Biochemist: The target is the UPF0225 protein GCM10010249_42080 from Actinomycetes, or possibly one domain of it, and the binder is a nanobody.

Target sequence: MAGTRLETAAGHNGPMSRRKPRPKPAPAAPAVRPEGPCPCGLPAPYAECCGRFHAGDAKAPTAERLMRSRYSAFVTRDEPYLLRTWSPATRPHAVDFDPDTRWEGLEVLDTTDGTLFHTTGTVTFTARYTHRGEPGALRERSRFEKADGGWLYVDGTFD

Starting nanobody: QVQLVETGGGLVQPGGSLRLSCTASGFTFRKRFMYWVRQAPGKGLEWLSEIRSSDGRTSYADSVKGRFTISRDNAKNTLYLQMNSLQPDDTAVYFCAKAFAFGGPRNLGYFYWGQGTQVTVSS

A model of the two together, with the target as the first chain:
Amino acid sequence: MAGTRLETAAGHNGPMSRRKPRPKPAPAAPAVRPEGPCPCGLPAPYAECCGRFHAGDAKAPTAERLMRSRYSAFVTRDEPYLLRTWSPATRPHAVDFDPDTRWEGLEVLDTTDGTLFHTTGTVTFTARYTHRGEPGALRERSRFEKADGGWLYVDGTFD
Amino acid sequence: QVQLVETGGGLVQPGGSLRLSCTASGFTFRKRFMYWVRQAPGKGLEWLSEIRSSDGRTSYADSVKGRFTISRDNAKNTLYLQMNSLQPDDTAVYFCAKAFAFGGPRNLGYFYWGQGTQVTVSS
């Protein structure tokens, strides 16, 4: 199958110890301040941008705005938002958040359809990250469908 | 750097069993969902099974339910697939996988794969 990235690691391995007997709760997802910049990259405070969609105060009006809000939800690890904005046809049972990855930024490269007058759309974007301190980027062309009064993520292709 | 290495494949007669192993490094194995997929000759990739990190729940494709069992040992960073009642249609290269970025199990192009291990079921 093409499109799969196989990474052959030279293997950094340094066993780490954190051994206190009593287990502790998992660390909370990174907080995004309501008055701070929205992770999606639009020039607005989070609370007035993706935060409105996460809070349920509004629905994303376009496929692009939905995609940006889902990126921000991966940053904040907002599983309920991700699942409710995922097409039921492709929705996973749970979201697999990666604790080793820090998202560094989002750049929307192209869109097709996905506006007020459409029922389908695509968004192509690059998301930058660091994985255990090493920089990386991914590029995805995501498909969206409008159903039941809102935009939903369907699936994507990966370069 | 992510590395997944599958072992345990081989030649087996119909009705036989095999246990596959996958050793993992370069990521926090215990925190990630892990998957088994396979590719039969001349066919695309087929999702087989998932095991979650948080609650250990498992799921299976209908084609392998009741015959295959996914499990993990987080202390050894190792994923397993116990395959019973093997049939010729199970002949394939088997891969363990973990998700890459935002994709879900239906988008197999969003997974890291190992090199795979060959399973051949024939008399």

Where is the site?

Structural biologist: It spans helix, strand and loop residues. With each chain numbered sequentially, binder F102 in CDR3 sits in a hydrophobic pocket that includes target Y71, F74, W103 and F125, while CDR1 follows the target's acidic loop from A94 to D100. All structures and binding changes here are computed by a model, not measured.

Biochemist: With that nanobody as the reference, what does R32N/F100M/F102V/Y110T do?

Structural biologist: The predicted effect is strongly negative. In the reference, binder R32 forms salt bridges with target D96 and D98, while the three aromatic rings meet the pocket and target L138 and E140. Losing charge and bulk together is a plausible cause, but no reliable pose emerges to show new contacts.

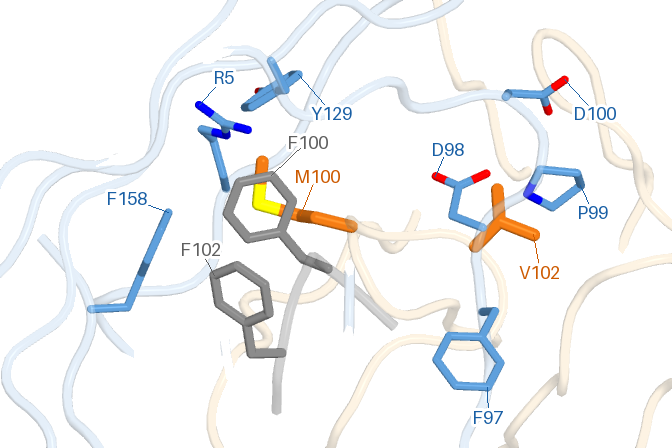
F102V and F100M overlaid on the reference pose near target F97, D98 and Y129, with old side chains gray, new ones orange and target residues blue. The close-ups each come from a single predicted structure, whose polar contacts are dashed; the description keeps to bonds found in a majority of the models.

Biochemist: What about F102W/G109Q?

Structural biologist: Predicted affinity is higher, and this design becomes the reference. In a shifted pose, binder W102 keeps most pocket contacts, loses target A127 and adds a hydrogen bond to target E140. Binder Q109 now rests against target T157. Tryptophan may suit the pocket by combining a hydrophobic ring with a hydrogen-bond donor, though either mutation could contribute.

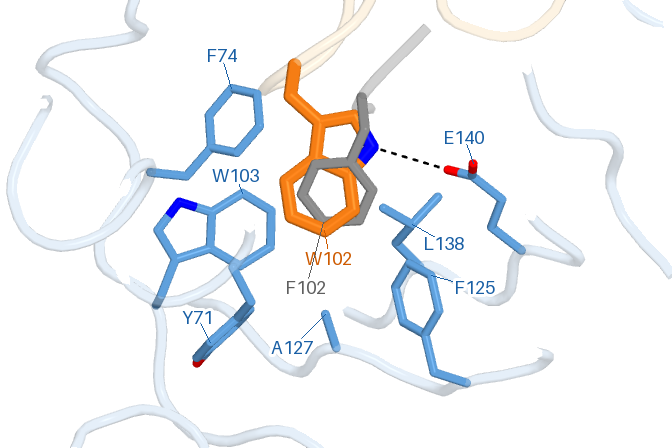
F102W among target Y71, F74, W103, F125 and E140.

Biochemist: How does F27Y/R32S/F100L/Y112F compare?

Structural biologist: It is predicted to destabilize the complex. Binder S32 loses the salt bridges, L100 keeps target Y129 but loses L138, and the other mutations make little contact. As the pose moves, binder F33 also loses its backbone hydrogen bond to target D96. New links from binder Y35 and K98 to the acidic loop apparently cannot compensate.

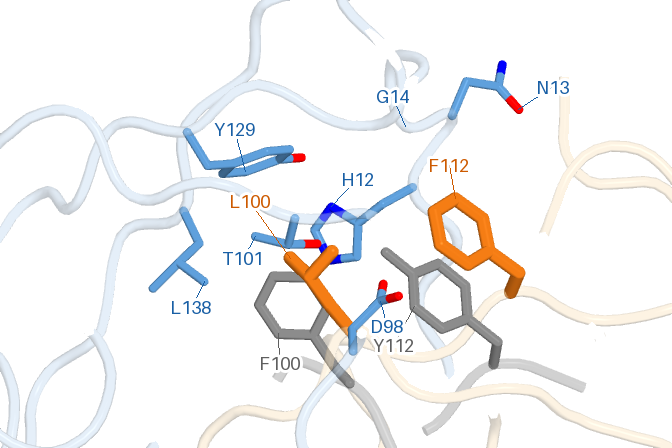
F100L and Y112F with target H12, Y129 and L138.

Biochemist: And K31E/G104P/Q109E?

Structural biologist: The predicted effect is positive, so all three carry forward. Binder P104 lies against target D155 and G156, where glycine had no lasting contact. Binder E109 hydrogen-bonds to the backbone of target F158, and binder E31 reaches target A26. The pose adjusts, bringing binder P105 against target W86. Proline may also stiffen CDR3, but its contribution is not isolated.

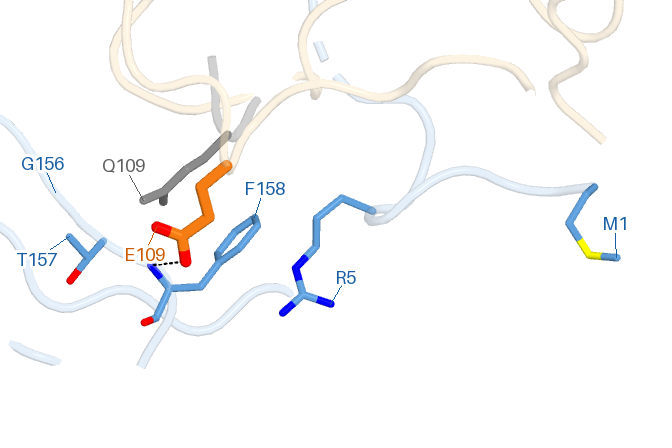
Q109E beside target G156, T157 and F158.

Biochemist: What happens with G56L/A99K/A101P/E109Q?

Structural biologist: This design is predicted to stabilize the complex and becomes the reference. Binder Q109 retains the bond to target F158, so that bond needs no negative charge. Binder L56 and K99 make little or no contact, and P101 keeps only target D98. In the shifted pose, binder F100 gains target W103 and binder P104 gains target T90, but other contacts disappear, leaving no clear explanation.

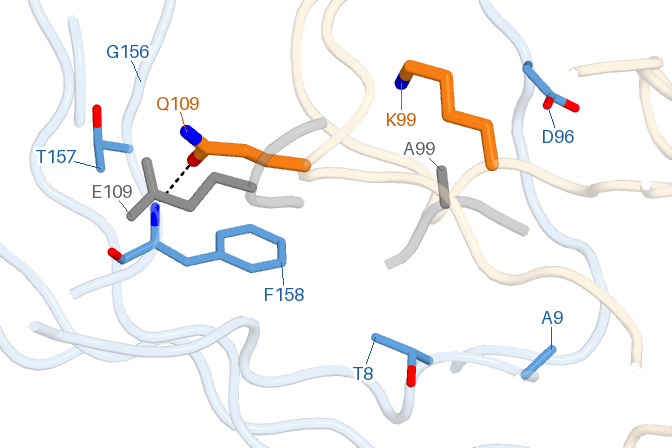
E109Q and A99K with target D96, T157 and F158.

Biochemist: What is the prediction for G26Q/T28D/F100V/G103N?

Structural biologist: Predicted affinity is much lower. Binder T28 normally hydrogen-bonds to target D100 and R132, and binder F100 covers target W103, Y129 and L138; the glycines only graze the surface. Aspartate might be repelled by the acidic loop and valine might be too short, but there is no dependable pose to check.

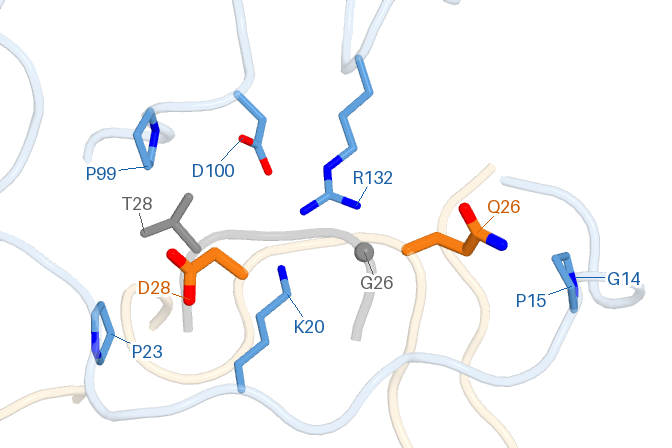
T28D and G26Q near target P99, D100 and R132.

Biochemist: And T28Y/F100W/Y110M/Y112K?

Structural biologist: It is predicted to destabilize the complex greatly. Binder M110 still touches target F158 but lacks tyrosine's hydrogen bonds to target E140 and G156, and neighboring binder Q109 loses its hold. Binder Y28 trades side-chain bonds to target D100 and R132 for contacts along target K24 to P27. Binder W100 keeps the same partners, and K112 has no stable one. The added packing seems a poor exchange for the lost polar contacts.

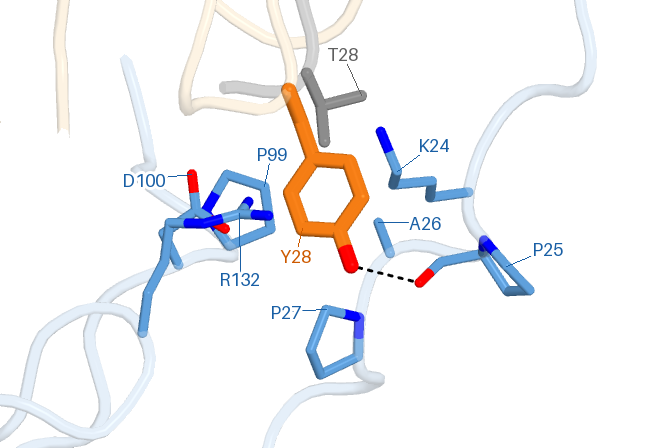
T28Y with target K24 to P27, D100 and R132.

Biochemist: How does G26W/F33K/Y110F fare?

Structural biologist: Its predicted effect is very negative. In the reference, binder F33 lies along target A94, V95 and D96, where lysine would probably pack less well. Y110F removes the hydroxyl that can bond to target E140, and G26W adds bulk at the edge. The new pose is too uncertain to distinguish these causes.

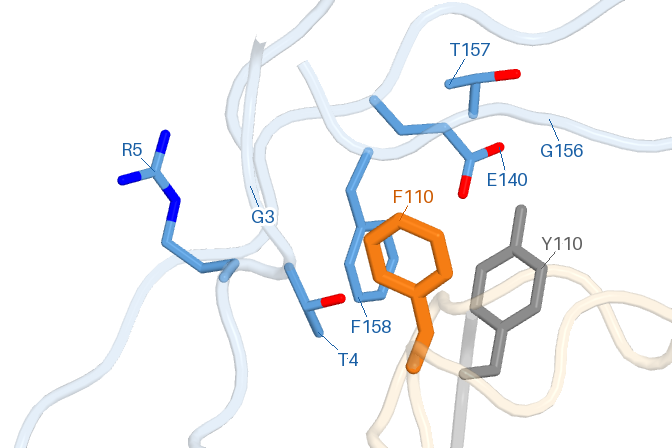
Y110F overlaid on the reference pose near target E140, G156 and F158.

Biochemist: What about F100S/G103F/P104L/Y110F?

Structural biologist: Predicted affinity is far lower. Binder S100 loses the ring's hydrophobic contacts, L104 keeps only target Y153, and binder F110 keeps only target F158, without hydrogen bonds. Binder F103 reaches target W86 and P92 in the altered pose, apparently too little to offset those losses.

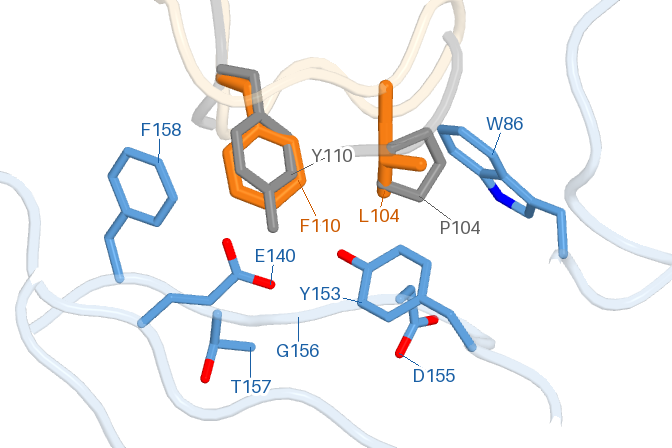
P104L and Y110F with target E140, Y153, D155 and F158.

Biochemist: What does R57S/K99A/R106Y do?

Structural biologist: It is predicted to destabilize the complex substantially. These positions hardly contact the target before or after, so their own contacts do not explain it. The effect may be indirect: the pose changes, separating binder F100 from target W103 and binder P104 from target T90.

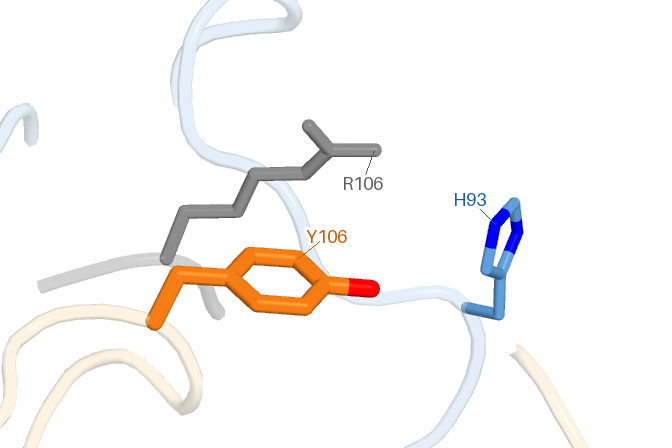
R106Y beside target H93.

Biochemist: And R30S/F33N/K99A/R106G?

Structural biologist: The predicted effect is again strongly negative. Among the replaced residues, only F33 has substantial target contact, and asparagine lacks its broad nonpolar face. However, the design has no trustworthy pose, and it shares changes at binder positions 99 and 106 with the previous one, so F33N cannot take all the blame.

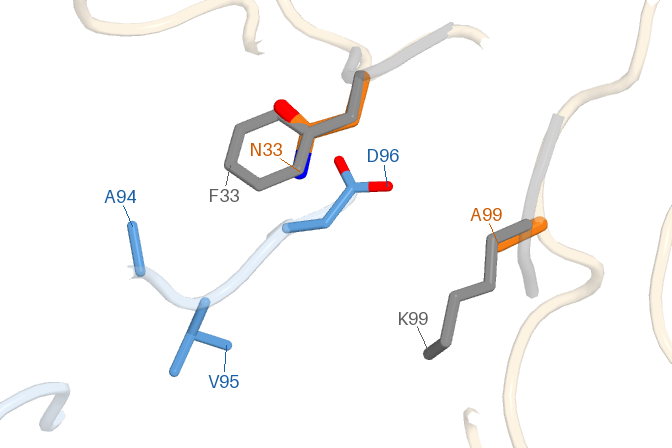
F33N and K99A overlaid on the reference pose near target A94, V95 and D96.

Biochemist: How about P101E/Y110W?

Structural biologist: Predicted affinity is essentially unchanged, and the reference stays. With a shift in pose, binder E101 reaches target F74 and F97 and hydrogen-bonds to target W103 and the D98 backbone. Binder W110 loses tyrosine's hydrogen bonds but spreads over target L138, E140 and F158. The gains and losses may cancel.

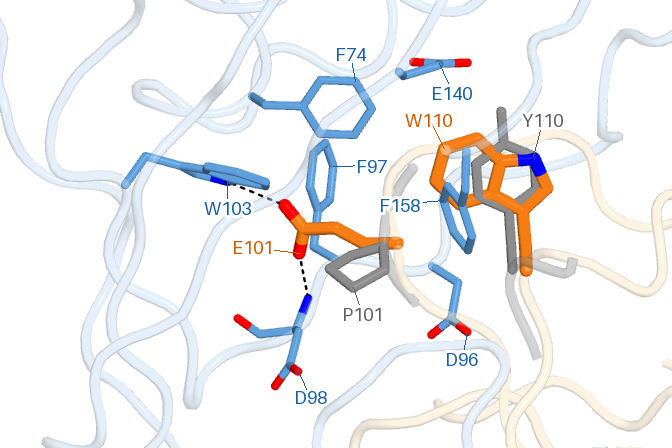
Y110W and P101E with target F74, D98, W103, E140 and F158.

Biochemist: What comes of F27W/R32N/W102K/P104N?

Structural biologist: Much lower predicted affinity. Binder F27 is peripheral, but the other mutations remove the arginine facing the acidic loop, the pocket's tryptophan and the proline against target Y153. Burying lysine among aromatic rings is probably costly, although the model cannot place this design reliably.

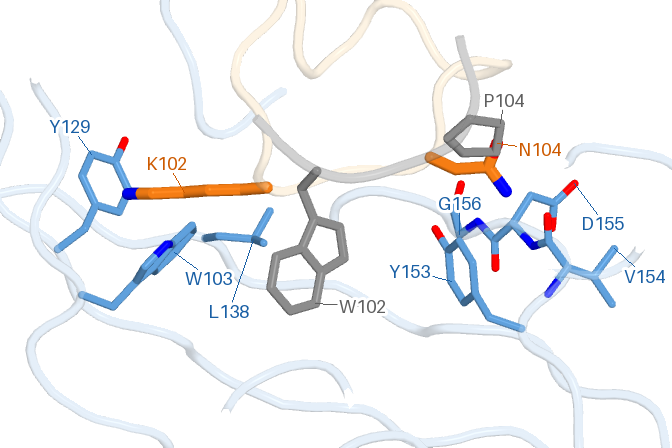
W102K and P104N overlaid on the reference pose near target W103, L138, Y153 and D155.

Biochemist: And T28V/F33W/F100L/Y112F?

Structural biologist: The predicted effect is negative by a wide margin. Binder V28 resembles threonine in shape but has no hydroxyl, and the bonds to target D100 and R132 vanish. Binder W33 keeps its packing without the backbone bond to target D96, while binder L100 loses target W103. These losses seem to outweigh gains such as binder F112 meeting target T4 and L6.

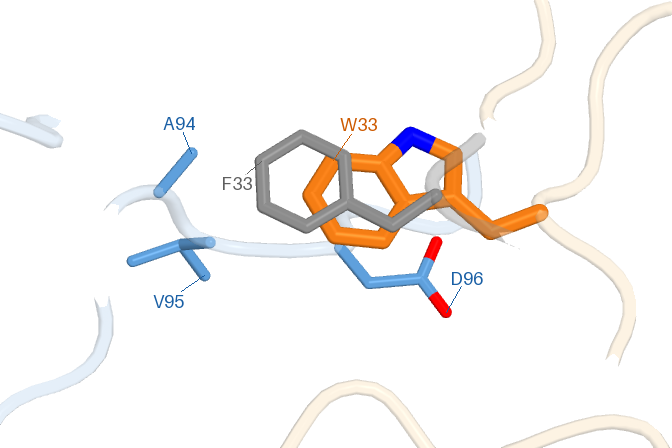
F33W alongside target A94, V95 and D96.

Biochemist: How does F27Y/N107W/Y110W/Y112V compare?

Structural biologist: It is predicted to destabilize the complex severely. Binder W107 and W110 both find packing partners, but their hydrogen bonds to the backbone of target G156 are gone, as is that from binder Q109 to target F158. Binder positions 27 and 112 remain marginal. Since Y110W is tolerated alongside P101E, the broader loss of bonds along this strand may be what matters.

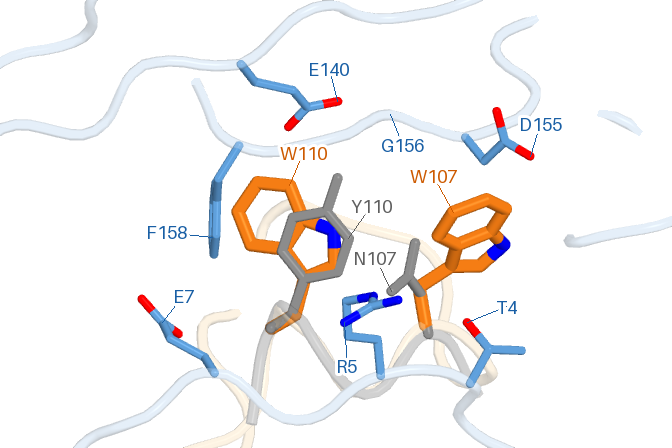
Y110W and N107W with target E140, D155, G156 and F158.

Biochemist: Which design is best overall?

Structural biologist: The one carrying K31E/G56L/A99K/A101P/F102W/G104P/G109Q. Its predicted affinity is far higher than the starting nanobody's, and its interface is modelled with confidence.

Its sequence: QVQLVETGGGLVQPGGSLRLSCTASGFTFRERFMYWVRQAPGKGLEWLSEIRSSDLRTSYADSVKGRFTISRDNAKNTLYLQMNSLQPDDTAVYFCAKKFPWGPPRNLQYFYWGQGTQVTVSS

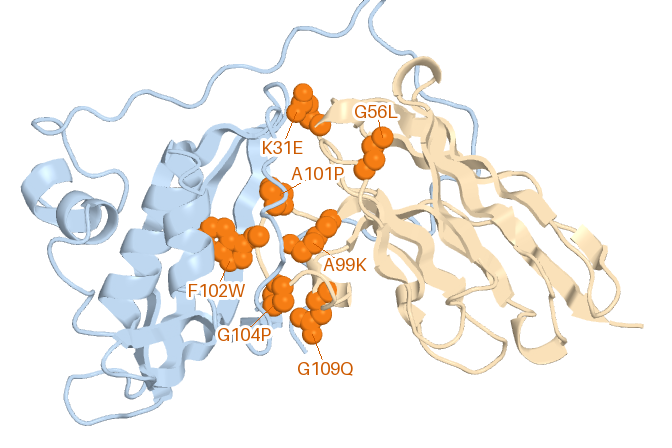
The whole final complex, with the target pale blue, the binder pale orange and side chains that differ from the start as orange spheres.

Biochemist: So what does this target want from a binder?

Structural biologist: The predictions favor an aromatic center flanked by polar contacts, though the mutations come in groups, so individual preferences are inferred. Binder W102 fills the hydrophobic pocket and bonds to target E140, with binder F100 beside it and prolines at 101 and 104. Along the target's acidic loop, they favor a small hydroxyl at binder position 28, arginine at 32 and phenylalanine at 33. Along target G156 to F158, they favor the hydrogen-bonding side chains of binder N107, Q109 and Y110, with glutamate also accepted at 109 and tryptophan tolerated at 110 in one combination.

They disfavor small or charged residues at binder position 102, replacing F100 or F33, removing the charge of R32, and giving up several hydrogen bonds for extra bulk. Even binder K99 and R106 deserve caution, despite making almost no direct contact.